# Side-chain replacements in a nanobody against ribosome hibernation promoting factor

Target, ribosome hibernation promoting factor from the Bacteroidota/Chlorobiota group: MIKINITSRHFKAHETLQDYIKNEIETLSKYHEEILHADVILSYEKAVNSIKSCEINIKLRDKLIAASESSDDYHKSIDKAIDKIETQLLKYKSKNKKEKNNIKKEIIKTI

Starting nanobody, numbered sequentially along its chain: QVQLVESGGGLVQAEGSLRLSCLVSGDISSFASMGWYRQAPGKQREFVARITFNDSTLYADSVRGRFTISKDNSKKTLYLQMGSLQPEDTAVYYCRLRQGRTYWGQGTQVTVSS

Every structure and effect reported here was computed by a prediction model, not measured.

## 1. S30K + R50L

The binder's Ser30, in CDR1, grazed the target's Lys30 and Tyr31, while Arg50, in CDR2, lay against target Asn23 and formed a salt bridge with Glu24. Predicted affinity increased, and this candidate became the reference. The new lysine made little contact, but Leu50 packed against target Tyr20. Covering that ring may have compensated for the lost salt bridge, although the two replacements were made together.

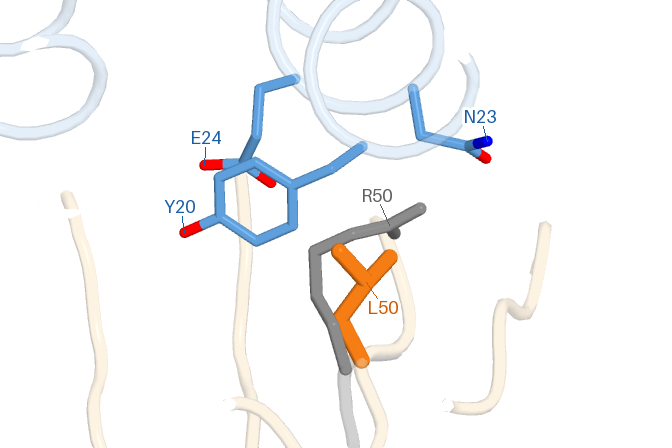
R50L beside target Tyr20, Asn23 and Glu24, with the old side chain gray, the new one orange and target residues blue. Throughout, dashed lines are the polar contacts of just the one model drawn; the text follows the consensus of the predictions, so the two can differ.

## 2. T52S + R96I + R101I

In the binder, Thr52 rested on target Thr27, Arg96 of CDR3 formed salt bridges with Glu24 and Asp79, and Arg101 brushed Asp83. The predicted loss was large. Ser52 scarcely reached the target, Ile96 had no stable partner, and Ile101 remained marginal. Removing a positive charge from between two acidic residues was plausibly the main cost.

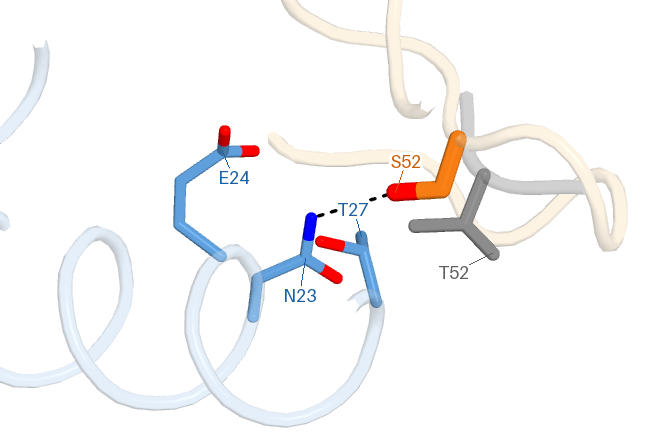
T52S with target Asn23, Glu24 and Thr27.

## 3. T102I

Thr102, in the binder's CDR3, hydrogen-bonded to target Asp83. Its replacement was predicted to weaken binding. Ile102 only skimmed Asp79 and Asp83. Isoleucine keeps threonine's branched shape but lacks its hydroxyl, which was probably what suited this acidic patch.

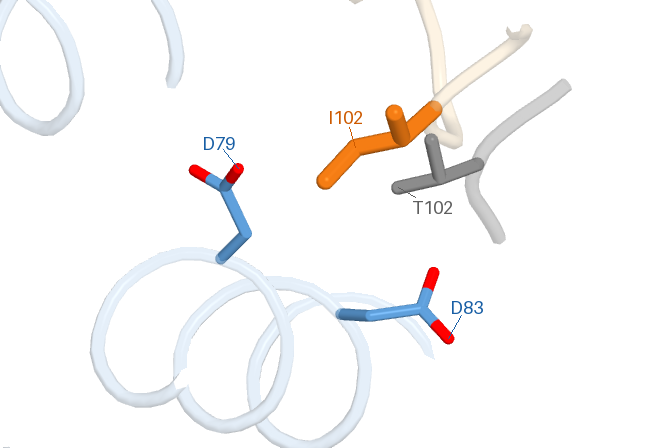
T102I near target Asp79 and Asp83.

## 4. L50V + L58M + T102V

The binder's Leu50 and Leu58 both contacted target Tyr20, with Leu58 also covering Asp19, and Thr102 bonded to Asp83. The modelled interface deteriorated. Met58 extended to Asn23, but the shorter Val50 lost Tyr20, and Val102 met Asp83 without a hydrogen bond. Binder Arg96 also traded its Glu24 and Asp79 salt bridges for one with Asp83. Any of these losses could have contributed.

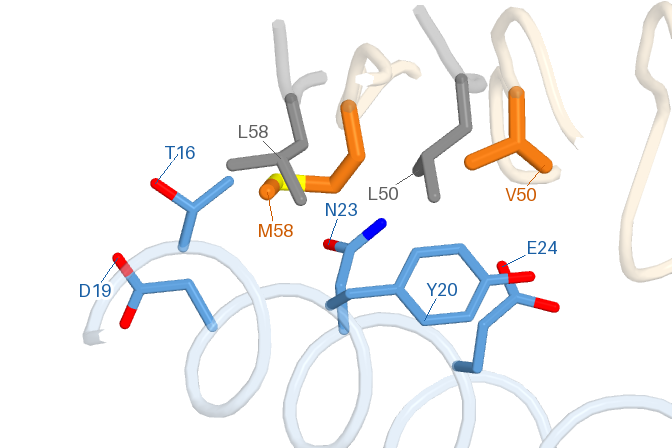
L58M and L50V with target Thr16, Asp19, Tyr20, Asn23 and Glu24.

## 5. S29W + R98G

Binder Ser29 lay at the margin, by target Lys30. Arg98, in CDR3, formed salt bridges with target Glu24 and Glu86, hydrogen-bonded to Thr27 and packed against Ile82. Predicted affinity fell sharply, and the candidate had no reliable placement on the target. Glycine could supply none of arginine's side-chain interactions, though the bulky tryptophan may also have interfered.

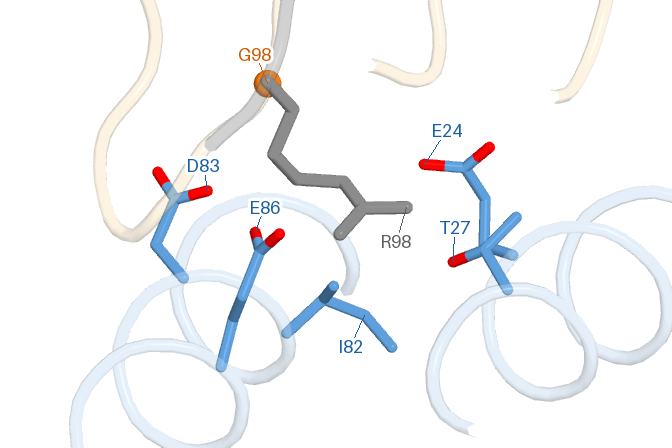
R98G overlaid on the reference pose, with target Glu24, Thr27, Ile82, Asp83 and Glu86.

## 6. F31K + S33Q + L58V

On the binder, Phe31 brushed target Lys30, Ser33 hydrogen-bonded to Glu24, and Leu58 covered Asp19 and Tyr20. Together the replacements were predicted to weaken binding greatly. The binding mode became uncertain, so new contacts could not be read. Glutamine may have been too long for serine's place, but its effect could not be separated from the others.

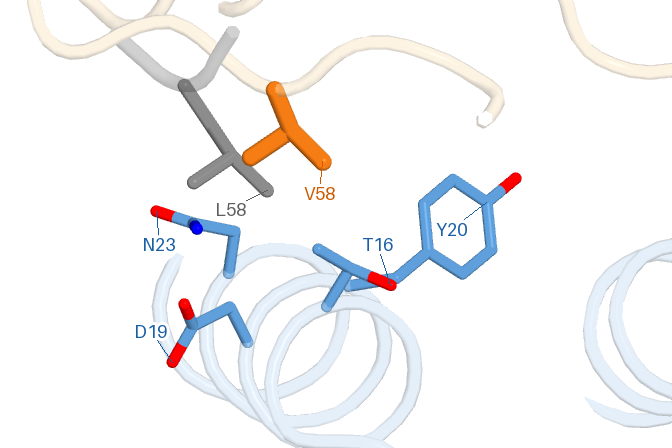
L58V near target Thr16, Asp19, Tyr20 and Asn23.

## 7. L58D + Q99K + R101G

Binder Leu58 sat on target Asp19 and Tyr20, Gln99 lay against Tyr31 and hydrogen-bonded to it, and Arg101 hardly touched Asp83. The result was a predicted loss. The nanobody adopted a different pose, in which Asp58 met target Lys76 and paired with Lys80, the Gly101 backbone bonded to Glu24, and Lys99 made little contact. Repulsion between Asp58 and target Asp19 may have disfavored the earlier arrangement.

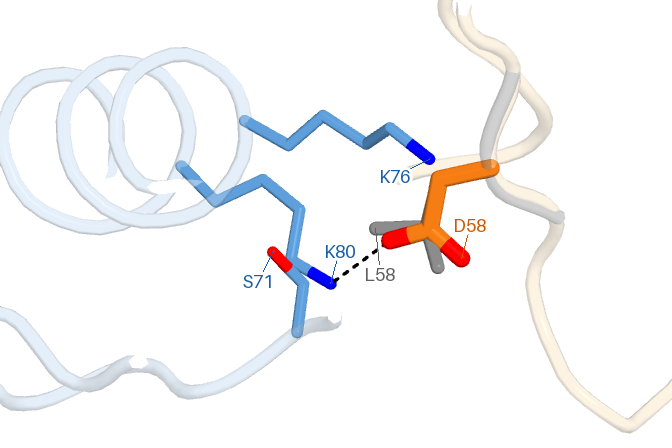
L58D with target Ser71, Lys76 and Lys80, the old binder overlaid on the candidate's pose.

## 8. F53V + R98S

Phe53, in the binder's CDR2, packed against target Thr27 and Lys30, while Arg98 linked Glu24 and Glu86. The modelled interface deteriorated severely, leaving no trustworthy pose. Both new side chains were much smaller, probably giving up aromatic packing and charge pairing at once.

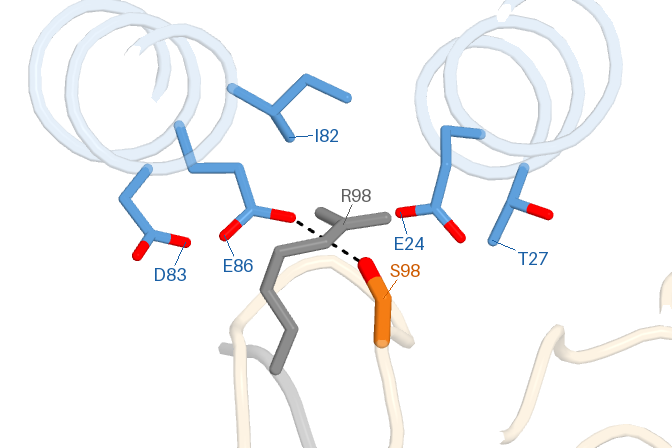
R98S with target Glu24, Thr27, Ile82, Asp83 and Glu86.

## 9. R98Y

This candidate changed only binder Arg98, the partner of target Glu24, Thr27, Ile82 and Glu86. Predicted affinity dropped steeply, and no dependable complex emerged. Tyrosine is large and can hydrogen-bond, so size alone seemed insufficient here. The site probably favored a flexible, positively charged side chain able to reach both glutamates.

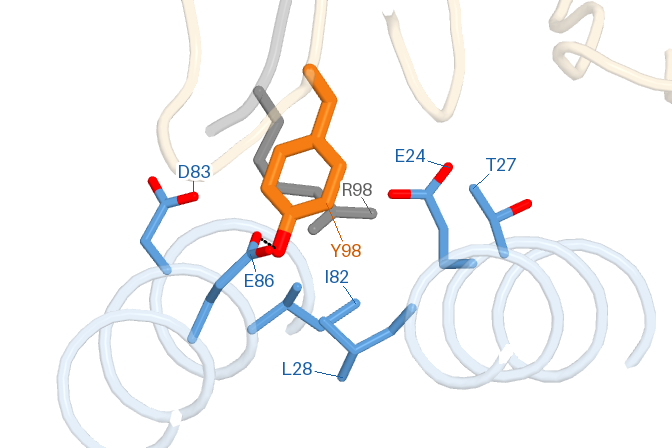
R98Y among target Glu24, Thr27, Leu28, Ile82, Asp83 and Glu86.

## 10. K30Q + S33Y

The binder's Lys30 grazed the target's Lys30, and binder Ser33 bonded to Glu24. A large predicted loss followed, with the nanobody's position left unresolved. Since position 30 contributed so little contact, crowding by an aromatic ring at position 33 was the likelier explanation.

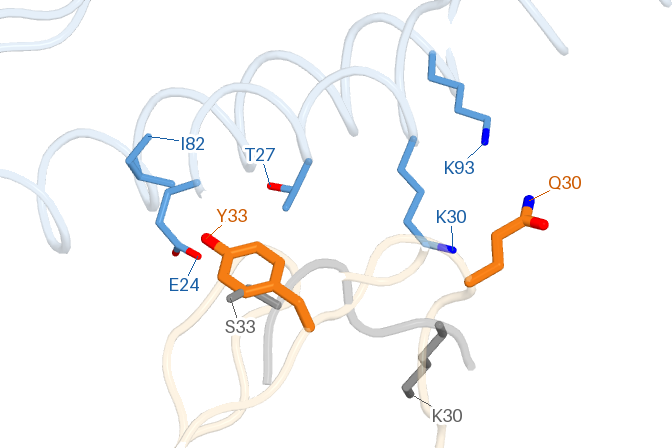
S33Y and K30Q overlaid on the reference pose, with target Glu24, Thr27, Lys30, Ile82 and Lys93.

## 11. K30Q + R98H

Here the binder's peripheral Lys30, next to target Lys30, was replaced along with Arg98, which bridged target Glu24 and Glu86. Predicted affinity decreased. Gln30 stayed peripheral, and binder Ala32 moved from target Tyr31 to Thr27. His98 hydrogen-bonded to Asp83 and Glu86 but made neither salt bridge. Shorter and mostly uncharged, histidine appeared to be only a partial substitute for arginine.

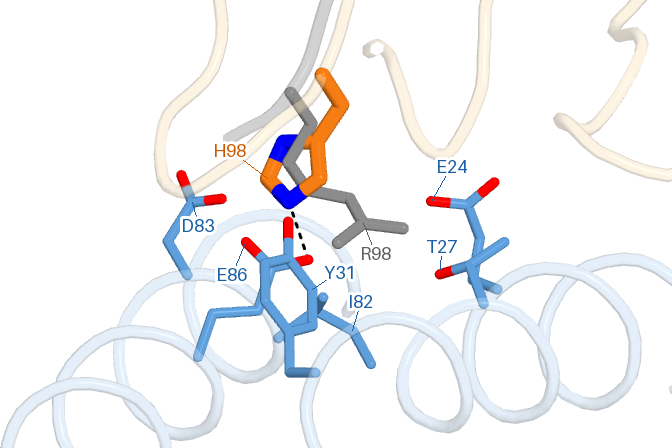
R98H with target Glu24, Thr27, Tyr31, Ile82, Asp83 and Glu86.

## 12. F53Y + R96N

Binder Phe53 lay across target Thr27 and Lys30, and Arg96 paired with Glu24 and Asp79. This combination was predicted to weaken binding. Tyr53 retained only Lys30, and Asn96 found no lasting partner. The binder also lost contacts from Ala32 to Tyr31, Leu50 to Tyr20 and Ser56 to Asn23. As with isoleucine, a neutral residue at 96 seemed unable to hold the acidic surface, although Tyr53 may have shared the cost.

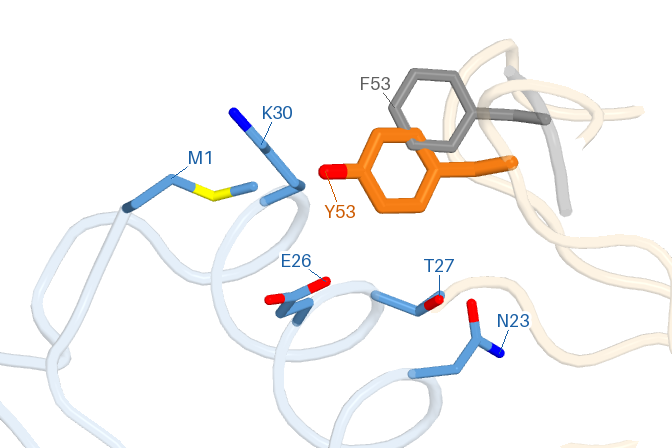
F53Y with target Asn23, Glu26, Thr27 and Lys30, the old binder overlaid on the candidate's pose.

## 13. L50I + T52P + L58F

These binder CDR2 positions followed one target helix: Leu50 on Tyr20, Thr52 on Thr27, and Leu58 on Asp19 and Tyr20. The modelled interface worsened, and the pose shifted. Ile50 kept Tyr20, Pro52 moved to Asn23, and Phe58 added Asn23 to leucine's partners. Some contacts formed elsewhere, but hydrogen bonds from binder Ser56 to Asn23 and Asp61 to Thr16 disappeared. The extra packing apparently did not make up for the altered fit.

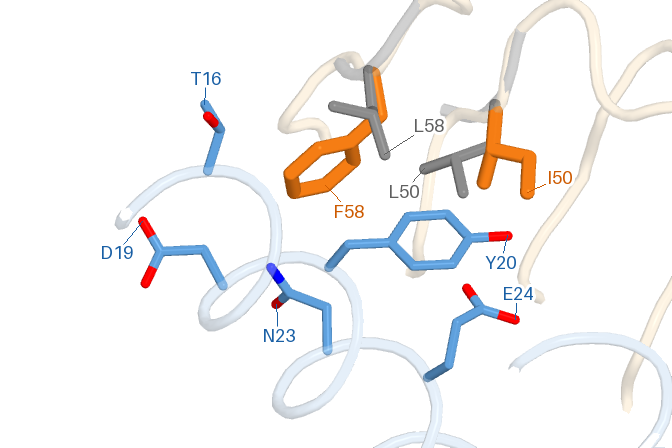
L58F and L50I with target Thr16, Asp19, Tyr20, Asn23 and Glu24, the old binder overlaid on the candidate's pose.

## 14. S33N + S56G + R98D

The binder's Ser33 and Ser56 hydrogen-bonded to target Glu24 and Asn23, respectively, and Arg98 paired with Glu24 and Glu86. Predicted affinity decreased greatly, with no credible docking arrangement. Aspartate would have put a negative charge near two glutamates, a likely source of repulsion on top of losing both serine hydroxyls.

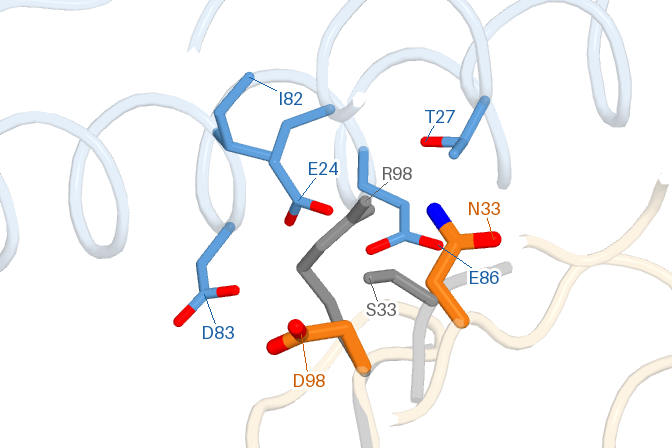
R98D and S33N overlaid on the reference pose, with target Glu24, Thr27, Ile82, Asp83 and Glu86.

## 15. S33T

Binder Ser33 hydrogen-bonded to target Glu24, and threonine added just one methyl group. The outcome was a predicted loss. Thr33 kept the bond and even gained packing against Glu24 and Thr27, so the contacts did not explain the decline. A tight space would fit this result and those of the candidates carrying glutamine, tyrosine or asparagine here.

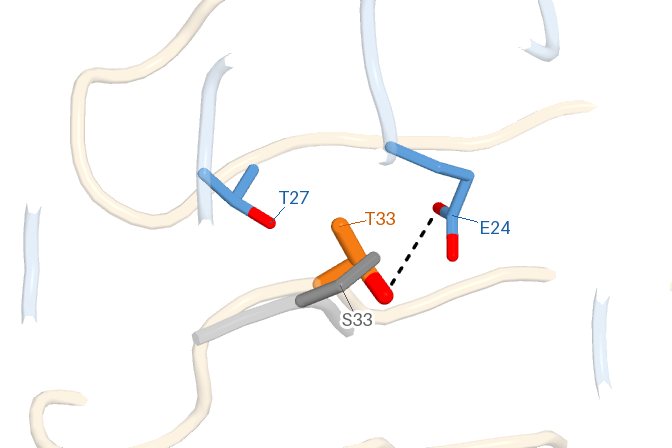
S33T beside target Glu24 and Thr27.

## 16. F53Y + L58D + Q99K

In the reference, binder Phe53 contacted target Thr27 and Lys30, Leu58 contacted Asp19 and Tyr20, and Gln99 bonded to Tyr31. The replacements were predicted to weaken binding substantially, and the pose could not be determined. Each had already appeared in a candidate with a predicted loss, but never alone. Placing aspartate near target Asp19 was again a possible cause.

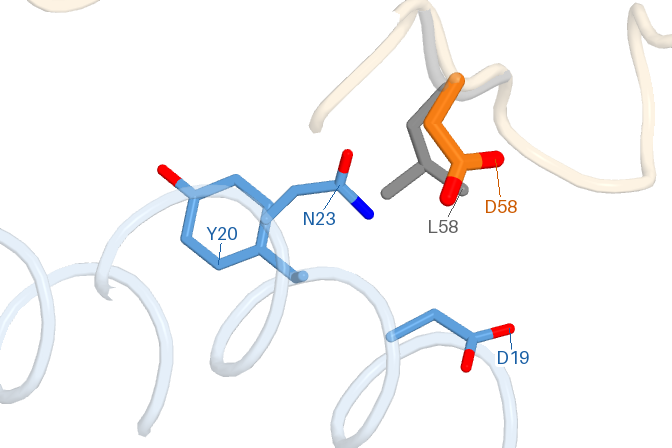
L58D overlaid on the reference pose, with target Asp19, Tyr20 and Asn23.

## 17. K30S

This replacement restored the starting serine where the binder's Lys30 skimmed the target's Lys30. The modelled interface improved, making this candidate the reference. Ser30 was just as marginal, so direct contacts offered no explanation, though removing a positive charge near the target's lysine may have helped. Only R50L now differed from the start, which pointed to it as the source of the first candidate's predicted gain.

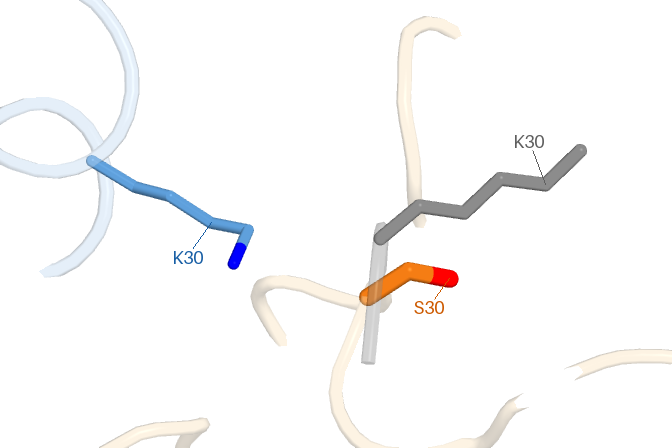
K30S near target Lys30.

## 18. F31V + L50R + L58N

Binder Phe31 brushed target Lys30, Leu50 now packed against both Tyr20 and Glu24, and Leu58 covered Asp19 and Tyr20. Predicted affinity increased, and the candidate became the reference.

In a shifted pose, Arg50 kept leucine's packing while restoring the Glu24 salt bridge. Asn58 stayed against Tyr20 and hydrogen-bonded to the Thr16 backbone, whereas Val31 only grazed Tyr31. The backbones of binder Ser30 and Arg45 gained bonds to target Tyr31 and Lys76, respectively, although Tyr37 lost its bond to Tyr20 and Arg96 its bridge to Glu24. Arginine's value at 50 seemed to depend on its surroundings, since it now covered Tyr20 as it had not at the start.

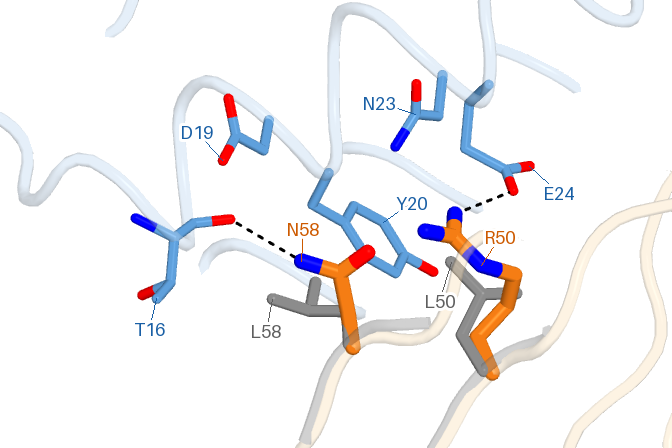
L58N and L50R with target Thr16, Asp19, Tyr20, Asn23 and Glu24, the old binder overlaid on the candidate's pose.

## What the target wants from a binder

Candidate 18 was the best overall, with a confidently modelled interface and a large predicted gain over the start. Its only net replacements were F31V and L58N, whose separate effects remained unknown.

Final sequence: QVQLVESGGGLVQAEGSLRLSCLVSGDISSVASMGWYRQAPGKQREFVARITFNDSTNYADSVRGRFTISKDNSKKTLYLQMGSLQPEDTAVYYCRLRQGRTYWGQGTQVTVSS

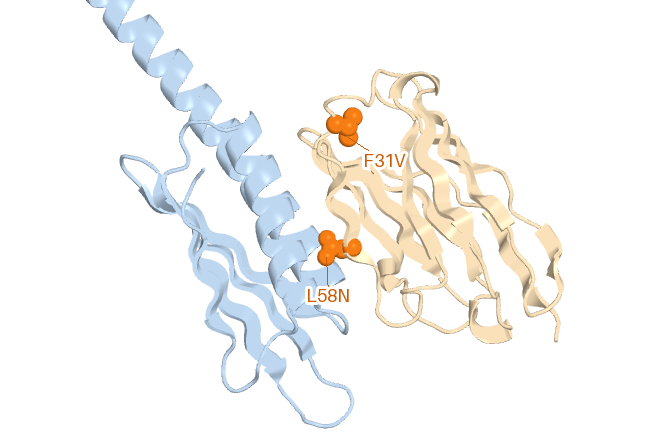
The final complex, with the target pale blue, the binder pale orange and side chains that differ from the start as orange spheres.

The predictions favored arginines facing the target's acidic, helical surface. Binder Arg98 bridged Glu24 and Glu86, and every candidate without it lost predicted affinity. Arg96, finally paired with Asp79 and Asp83, showed the same pattern, though it was never replaced alone. Small hydroxyl-bearing residues were preferred nearby: Ser33 for Glu24 and Thr102 for Asp83.

Around target Tyr20, the models favored packing from binder position 50, through leucine or a well-placed arginine, alongside framework Phe47. Neutral, polar Asn58 suited the best design, and Thr52 and Phe53 remained as cover for target Thr27.

The predictions argued against removing the charge at 96 or 98, enlarging Ser33, making position 102 hydrophobic or placing lysine at binder position 30. Less directly, they also disfavored aspartate at 58, near the target's Asp19.